User: What surface of Prp, the ribosomal processing cysteine protease from a Lachnospiraceae bacterium, does this 68-residue minibinder cover? These are the two starting sequences.
Target, Prp: MPSVVFLYSERSETGMIHVKIRPDGLSVDGHAGAGPYGHDIVCAAVSALTFTLEAALRELSQDGIESCTEPAGHVSVKWQKLSDTGRAYVDAWFLGICMVANSYNCITFV
Starting binder, the first template: SNEMGKDLAGTLAVAIQAAKKIGAKEFASRFRAVIKALKAIFEKNKSEMSQDIRDDFNDKADELEDLL

Co-folded model of the target and the binder:
Amino acid sequence: MPSVVFLYSERSETGMIHVKIRPDGLSVDGHAGAGPYGHDIVCAAVSALTFTLEAALRELSQDGIESCTEPAGHVSVKWQKLSDTGRAYVDAWFLGICMVANSYNCITFV
Amino acid sequence: SNEMGKDLAGTLAVAIQAAKKIGAKEFASRFRAVIKALKAIFEKNKSEMSQDIRDDFNDKADELEDLL
Repeated sequence: MPSVVFLYSERSETGMIHVKIRPDGLSVDGHAGAGPYGHDIVCAAVSALTFTLEAALRELSQDGIESCTEPAGHVSVKWQKLSDTGRAYVDAWFLGICMVANSYNCITFV
Repeated sequence: SNEMGKDLAGTLAVAIQAAKKIGAKEFASRFRAVIKALKAIFEKNKSEMSQDIRDDFNDKADELEDLL
């Protein structure tokens, strides 16, 4: 079973968490190794936000989505169309991402 | 509080960077509700902030709107 820390990888190099947002989906890529101050906290926070979004879309708004957790440190969620409720969940996810990125400076948009 | 105001302005700064990467048209079509929410939180609490912090938030909000 995937865990809320699946974006976390072995600490051996520095890096940033990369967030990609497209009309039909989003993805998050972590990294292997040591990162800037707060990287482990940011990996955990981003994983929790993204896993919660996936669960909310599947179970709460019951939107059709496809998700992928490969390769290690990668999560993507894709859809064709979201309900209004599903779009609100993505809005909440994005707000959360922005708040985390402001606090720890470990996130970049690609 | 002043801490809240700094956090709101910083969160807007992150949103500006996201808008630049995503593209202003795409960002506006998808995330205007998020910007509206940040502005609402600011307005509800601005009496607890110093003028400098209120100005910083408003400057960033104006910058974002000019992008969009």

Advisor: It covers a mostly nonpolar patch built from helices and strands. The target's helical residues V90, F94, L95, C98, M99 and A101 supply much of it, with D91 and N102 adding polarity. I21, R22 and F109 come from strands, and P23 from a loop. Both the structures and the direction of every binding change here are computed, and no measurement has confirmed them.

In the starting model, the binder's helix 1 lies along one side: T11 touches C98 and M99, V14 packs against C98, A101, N102 and F109, A18 meets F94 and F109, and I22 meets I21. D7 adds a hydrogen bond from its backbone to N102. F27, in the loop after helix 1, rests on F94. From helix 2, R30's side chain hydrogen-bonds to the backbone of R22, F31 packs against I21, V90 and F94, V34 covers D91, F94 and L95, and L38 reaches L95.

User: Take T11K, V14L and I22K together. True or false: compared with the template, they change binding to the target very little?

Advisor: False; binding is predicted to deteriorate by a large margin. In the template, T11 sits on the target's C98 and M99, V14 on C98, A101, N102 and F109, and I22 on I21. The variant has no reliably modelled position on the target, so its new contacts can't be read. Two lysines would bring positive charge to largely nonpolar surroundings, a plausible cause, but the three replacements can't be separated here. The template stays as it was.

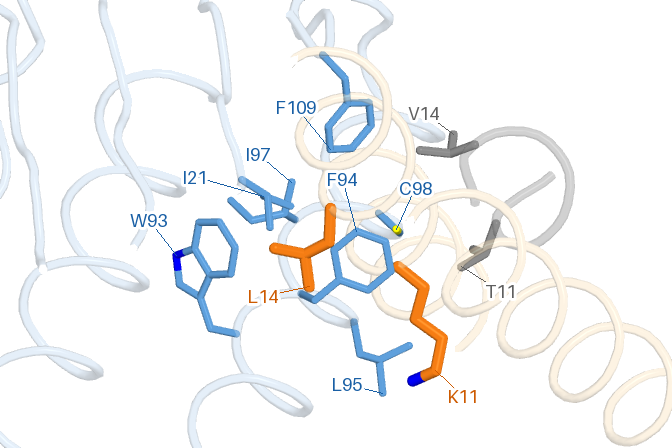
T11K and V14L laid onto the earlier design's pose, with the old side chains gray, the new ones orange and the target's residues, including F94, C98 and F109, blue. Dashes in these pictures mark polar contacts in a single prediction; the description keeps to bonds found in a majority of the models.

User: How would binding to the target shift if the binder took on G10Q, A18G and F27M?

Advisor: It would be expected to weaken, again by a lot. G10 only grazes the target's N102, while A18 packs against F94 and F109, and F27 against F94. The variant's placement is too uncertain to show what replaces those contacts. A18G removes a small nonpolar side chain and F27M removes an aromatic ring, so lost packing may contribute, though no single replacement can be blamed. The template is unchanged.

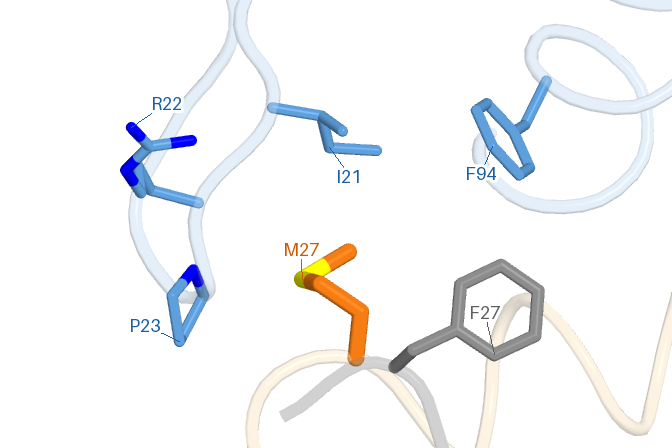
F27M in the binder's loop, near the target's I21, R22, P23 and F94.

User: Does A9I weaken or strengthen binding to the target?

Advisor: The prediction is that it weakens it greatly. A9 is on helix 1 but has no steady contact with the target, and the variant gives no dependable pose. The contacts therefore don't explain the result. The template keeps A9.

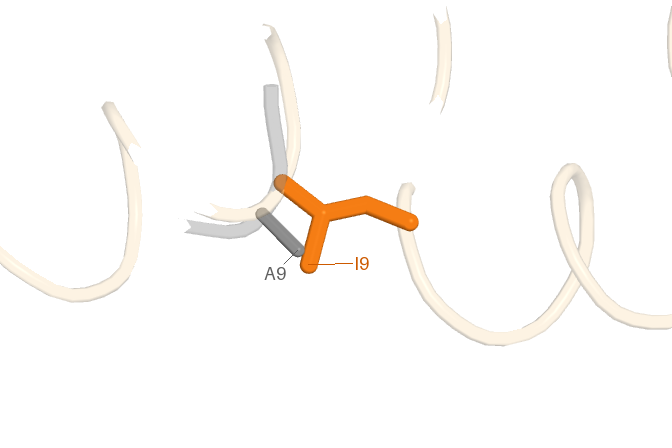
A9I on helix 1, with no target residue close enough to be drawn.

User: Would you please tell me where the T11N variant stands relative to the template in terms of binding the target?

Advisor: Far behind it, by prediction. T11 packs against the target's C98 and M99; N11 makes only light contact with those two and N102. Elsewhere, D7's backbone hydrogen bond to N102 disappears, as does L38's packing on L95. Asparagine is more polar than threonine and lacks its methyl group, which may suit C98 and M99 less well. T11 stays.

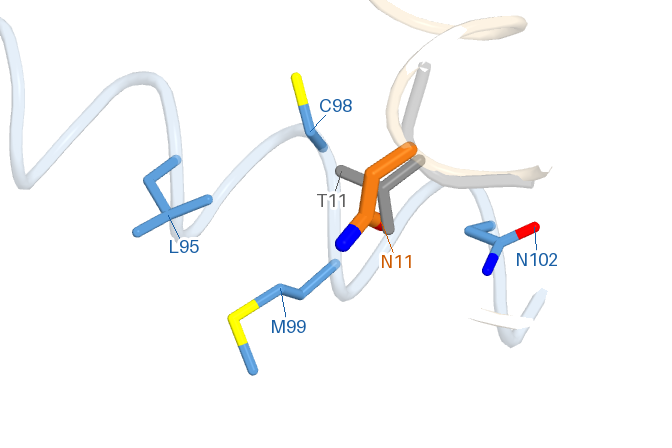
T11N on helix 1, beside the target's L95, C98, M99 and N102.

User: V14L was part of an earlier group. Alone, would it tighten or loosen the grip on the target?

Advisor: Loosen it, and substantially, according to the prediction. V14 touches four target residues, C98, A101, N102 and F109, and no trustworthy pose shows where L14 would go. Leucine is nonpolar like valine but larger, so the likeliest problem is space. This single replacement is enough for a large predicted loss, without telling us what T11K or I22K do alone. V14 remains in the template.

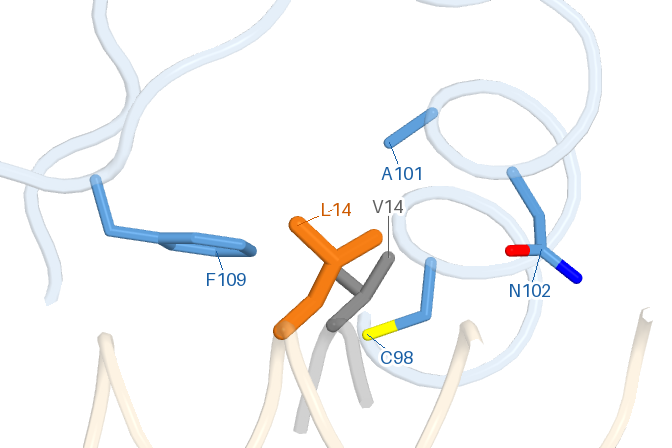
V14L on helix 1, facing the target's C98, A101, N102 and F109.

User: Now N58Y, on helix 3. True or false: compared with the template, it changes binding to the target very little?

Advisor: False; binding is predicted to improve. Neither N58 nor Y58 has a steady contact with the target, so any effect must be indirect. In the new model, F27 leaves the target's F94 and packs against I21, R22 and P23. R30 loses its hydrogen bond to the backbone of R22, and F31 loses I21. That mix of gains and losses doesn't account for the improvement. N58Y is carried forward in the new template.

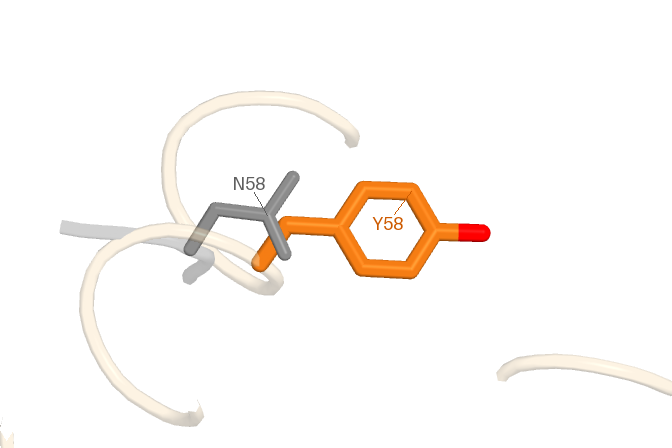
N58Y on helix 3, with no target residue close enough to be drawn.

User: How would binding to the target shift if the binder took on T11D?

Advisor: It would probably weaken, and strongly. T11 packs on the target's C98 and M99, whereas D11 has no confidently modelled contacts. Aspartate would put a negative charge beside those two largely nonpolar side chains, a likely reason for the loss. The template retains T11.

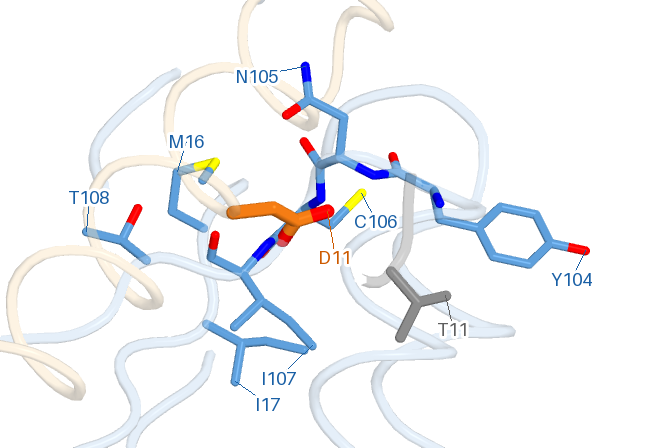
T11D laid onto the earlier design's pose, where the target residues drawn include M16, Y104, N105 and C106.

User: Does F27N weaken or strengthen binding to the target?

Advisor: It weakens it, the model predicts, though less drastically than T11D. F27 packs on the target's I21, R22 and P23; N27 only brushes the same three. Nearby, I22 shifts from I21 to F109, and R30 begins to pack on I21. Asparagine is smaller and has no aromatic ring, so it probably covers this patch less well. F27 stays in the template.

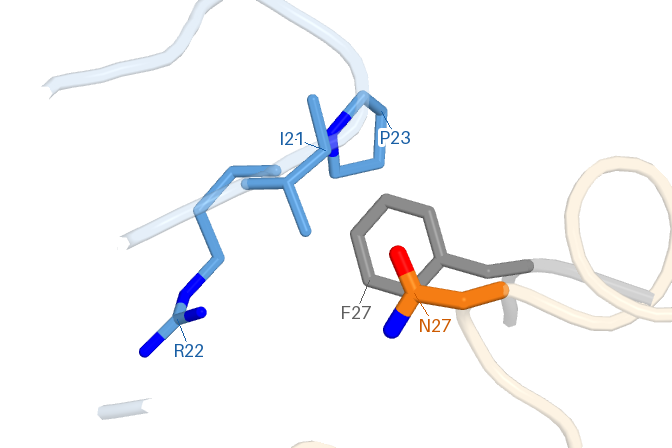
F27N in the binder's loop, near the target's I21, R22 and P23.

User: Would you please tell me where the A37S variant stands relative to the template in terms of binding the target?

Advisor: Behind it, in the prediction, by a clear but not large margin. On helix 2, A37 lightly touches the target's L95, and S37 does the same. With that contact unchanged, the model offers no evident reason for the loss. A37 is kept.

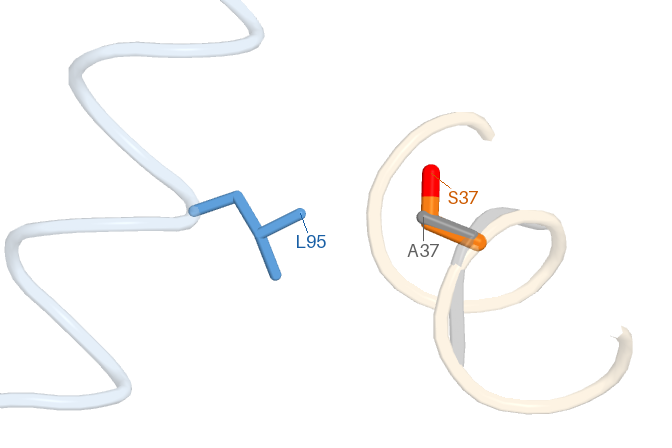
A37S on helix 2, beside the target's L95.

User: Would A15D, F27L and L38F together tighten or loosen the grip on the target?

Advisor: Loosen it by a large margin, if the prediction holds. A15 lightly touches the target's C98, F27 packs on I21, R22 and P23, and L38 packs on L95. None of the replacement side chains can be placed with confidence. A15D would introduce a negative charge near C98, which may hurt, but the group doesn't reveal each replacement's share. The template doesn't change.

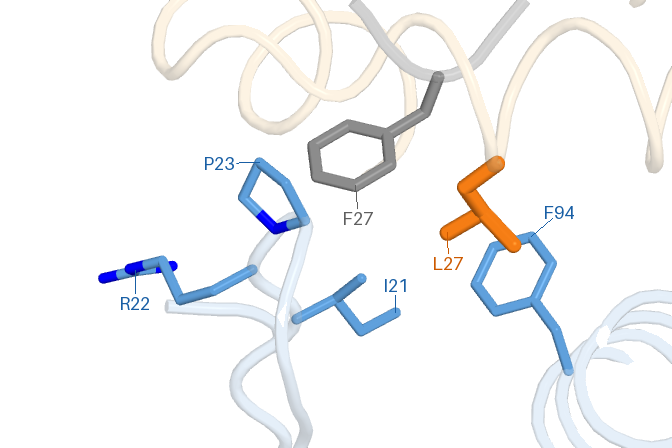
F27L laid onto the earlier design's pose, near the target's I21, R22, P23 and F94.

User: True or false: compared with the template, I22T changes binding to the target very little?

Advisor: False; binding is predicted to improve. I22 and T22 both pack on the target's I21, near the end of helix 1. Threonine is smaller and more polar, yet the listed contact is the same, so the contacts don't show where the gain comes from. I22T joins N58Y in the template.

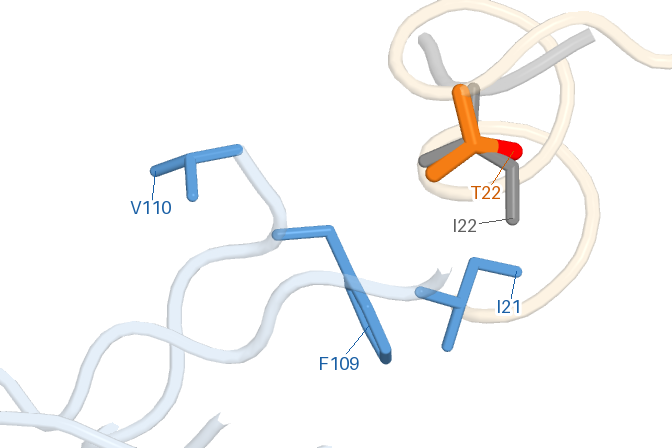
I22T on helix 1, near the target's I21, F109 and V110.

User: How would binding to the target shift if the binder took on R30Y?

Advisor: It would be expected to weaken greatly, despite a longer list of contacts at this position. In the current template, R30 forms a salt bridge with the target's D91 and packs on F94. Y30 instead packs on I21, R22, R87, V90 and F94, and its side chain hydrogen-bonds to the backbone of R22. Meanwhile T22 loses I21 and E26 loses P23. The bulky ring may disturb its neighbors in this setting, though that is only an inference. R30 stays.

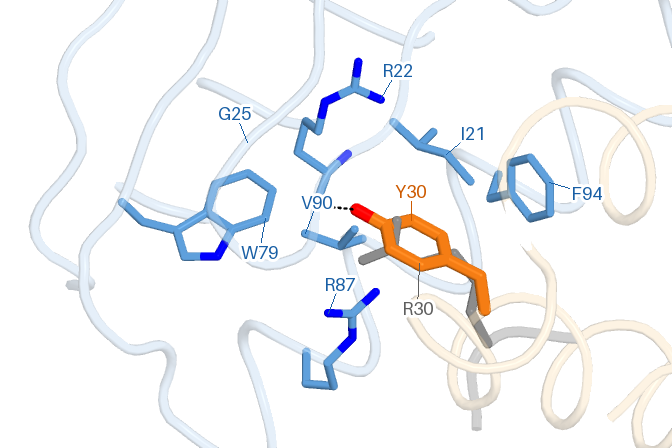
R30Y on helix 2, near the target's I21, R22, G25, W79, R87, V90 and F94.

User: Does the set V14T, E26A and V34A weaken or strengthen binding to the target?

Advisor: It weakens it, with a large predicted drop. V14 packs on the target's C98, A101, N102 and F109, E26 on P23, and V34 on F94 and L95. The variant has no reliable pose to compare. V14T swaps a nonpolar side chain for a more polar one, and V34A shortens another, so reduced nonpolar packing is a reasonable suspicion. The replacements can't be ranked against each other, and the template stands.

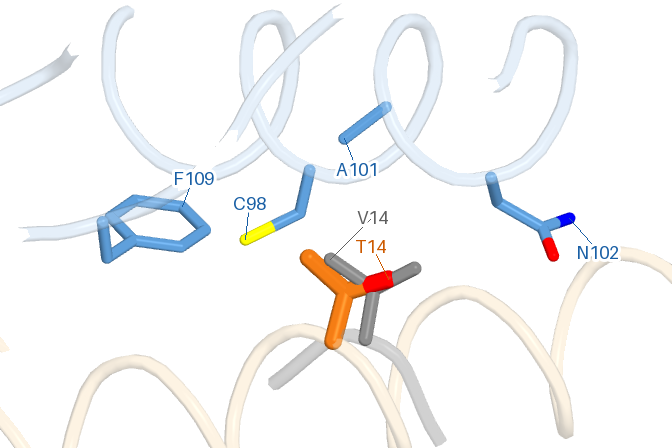
V14T on helix 1, facing the target's C98, A101, N102 and F109.

User: Would you please tell me where the variant with T11L, A15Y and R30L stands relative to the template in terms of binding the target?

Advisor: Far behind, as predicted. T11 packs on the target's C98 and M99, A15 lightly touches C98, and R30 pairs with D91 while packing on F94. The new contacts can't be read with confidence. Leucine can't form R30's salt bridge, and T11L and A15Y both add bulk on helix 1; either could matter, but the trial doesn't separate them. All three original residues remain.

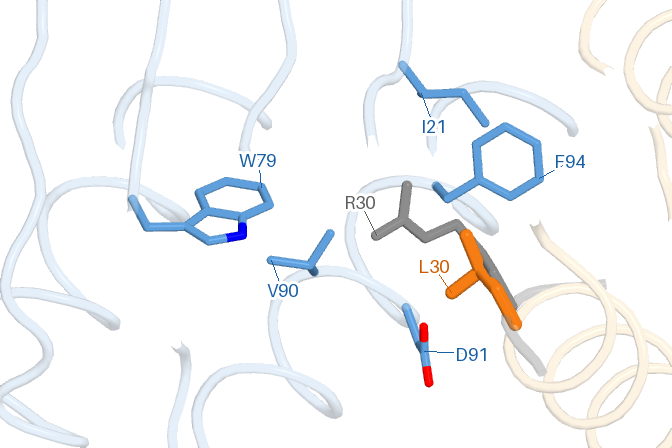
R30L laid onto the earlier design's pose, near the target's I21, W79, V90, D91 and F94.

User: Would D7N, F27N and R30Y together tighten or loosen the grip on the target?

Advisor: Tighten it, the prediction says. N7 keeps the backbone hydrogen bond to the target's N102 that D7 made. N27's side chain now hydrogen-bonds to the backbone of I21 while packing on I21 and R22. Y30 gives up the salt bridge with D91, but packs on I21, R22, R87, V90 and F94 and hydrogen-bonds through its side chain to the backbone of R22 and G25. F31 also regains I21.

F27N and R30Y were each predicted to hurt alone, F27N before I22T was in place. One inference is that the smaller N27 leaves more room for Y30. D7N's own effect remains unknown. All three replacements enter the template, alongside N58Y and I22T.

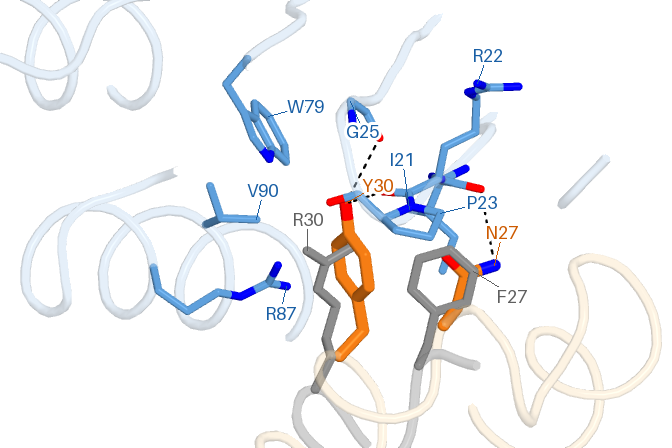
F27N and R30Y together, near the target's I21, R22, P23, G25, W79, R87 and V90.

User: True or false: compared with this template, N27R changes binding to the target very little?

Advisor: False; binding is predicted to deteriorate, by a plain margin. Both N27 and R27 hydrogen-bond through their side chains to the backbone of the target's I21 and pack on that residue, but R27 loses the packing on R22. T22 moves from I21 to F109 and V110, while K21 loses F109. Arginine's positive charge near the target's own R22 may be unfavorable. N27 stays.

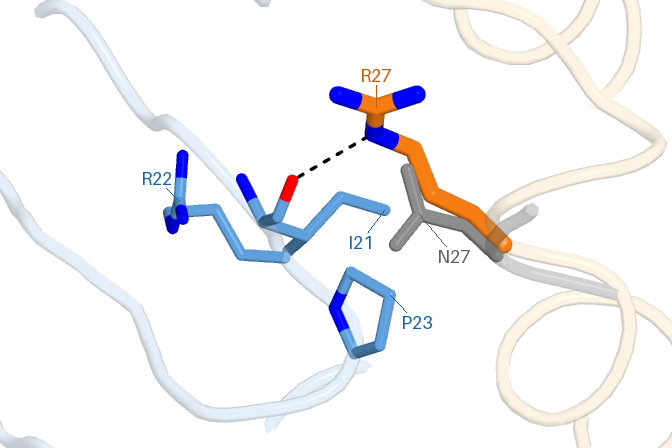
N27R in the binder's loop, near the target's I21, R22 and P23.

User: Which design is the overall best, and what does it teach about this target?

Advisor: The best is the template carrying D7N, I22T, F27N, R30Y and N58Y, predicted to bind far better than the starting design.
Final binder: SNEMGKNLAGTLAVAIQAAKKTGAKENASYFRAVIKALKAIFEKNKSEMSQDIRDDFYDKADELEDLL

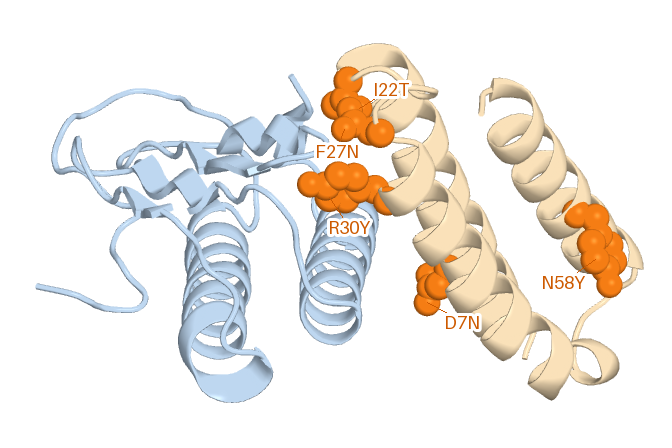
The whole final complex, with the target pale blue, the binder pale orange and the side chains that differ from the start shown as orange spheres.

User: So what does this target want from a binder?

Advisor: On helix 1, the predictions favor a close, modest fit. T11 suits the target's C98 and M99: asparagine and aspartate each looked much worse alone, while lysine and leucine appeared only in losing groups. V14 suits the pocket around C98, A101, N102 and F109; leucine alone was much worse, and threonine was tested only in a losing group. Small A15 and A18 also remain, though their replacements were never isolated. At position 22, threonine is favored over isoleucine while still meeting I21.

Positions 27 and 30 should be chosen together. The favored pair is a small polar asparagine that can hydrogen-bond to I21's backbone, and an aromatic tyrosine that packs across I21, R22, R87, V90 and F94 while hydrogen-bonding to the backbone of R22 and G25. Neither replacement was favored alone, and arginine at 27 was worse than asparagine.

Farther along helix 2, nonpolar V34 and L38 cover F94 and L95, and F31 packs on I21 and F94. Keeping them is sensible, but V34 and L38 were changed only within groups, and F31 was never tested.

The predictions advise against negative charge at position 11 and extra bulk at 14. They also urge care away from the contacts: A9I looked harmful and N58Y helpful, though neither position steadily touches the target.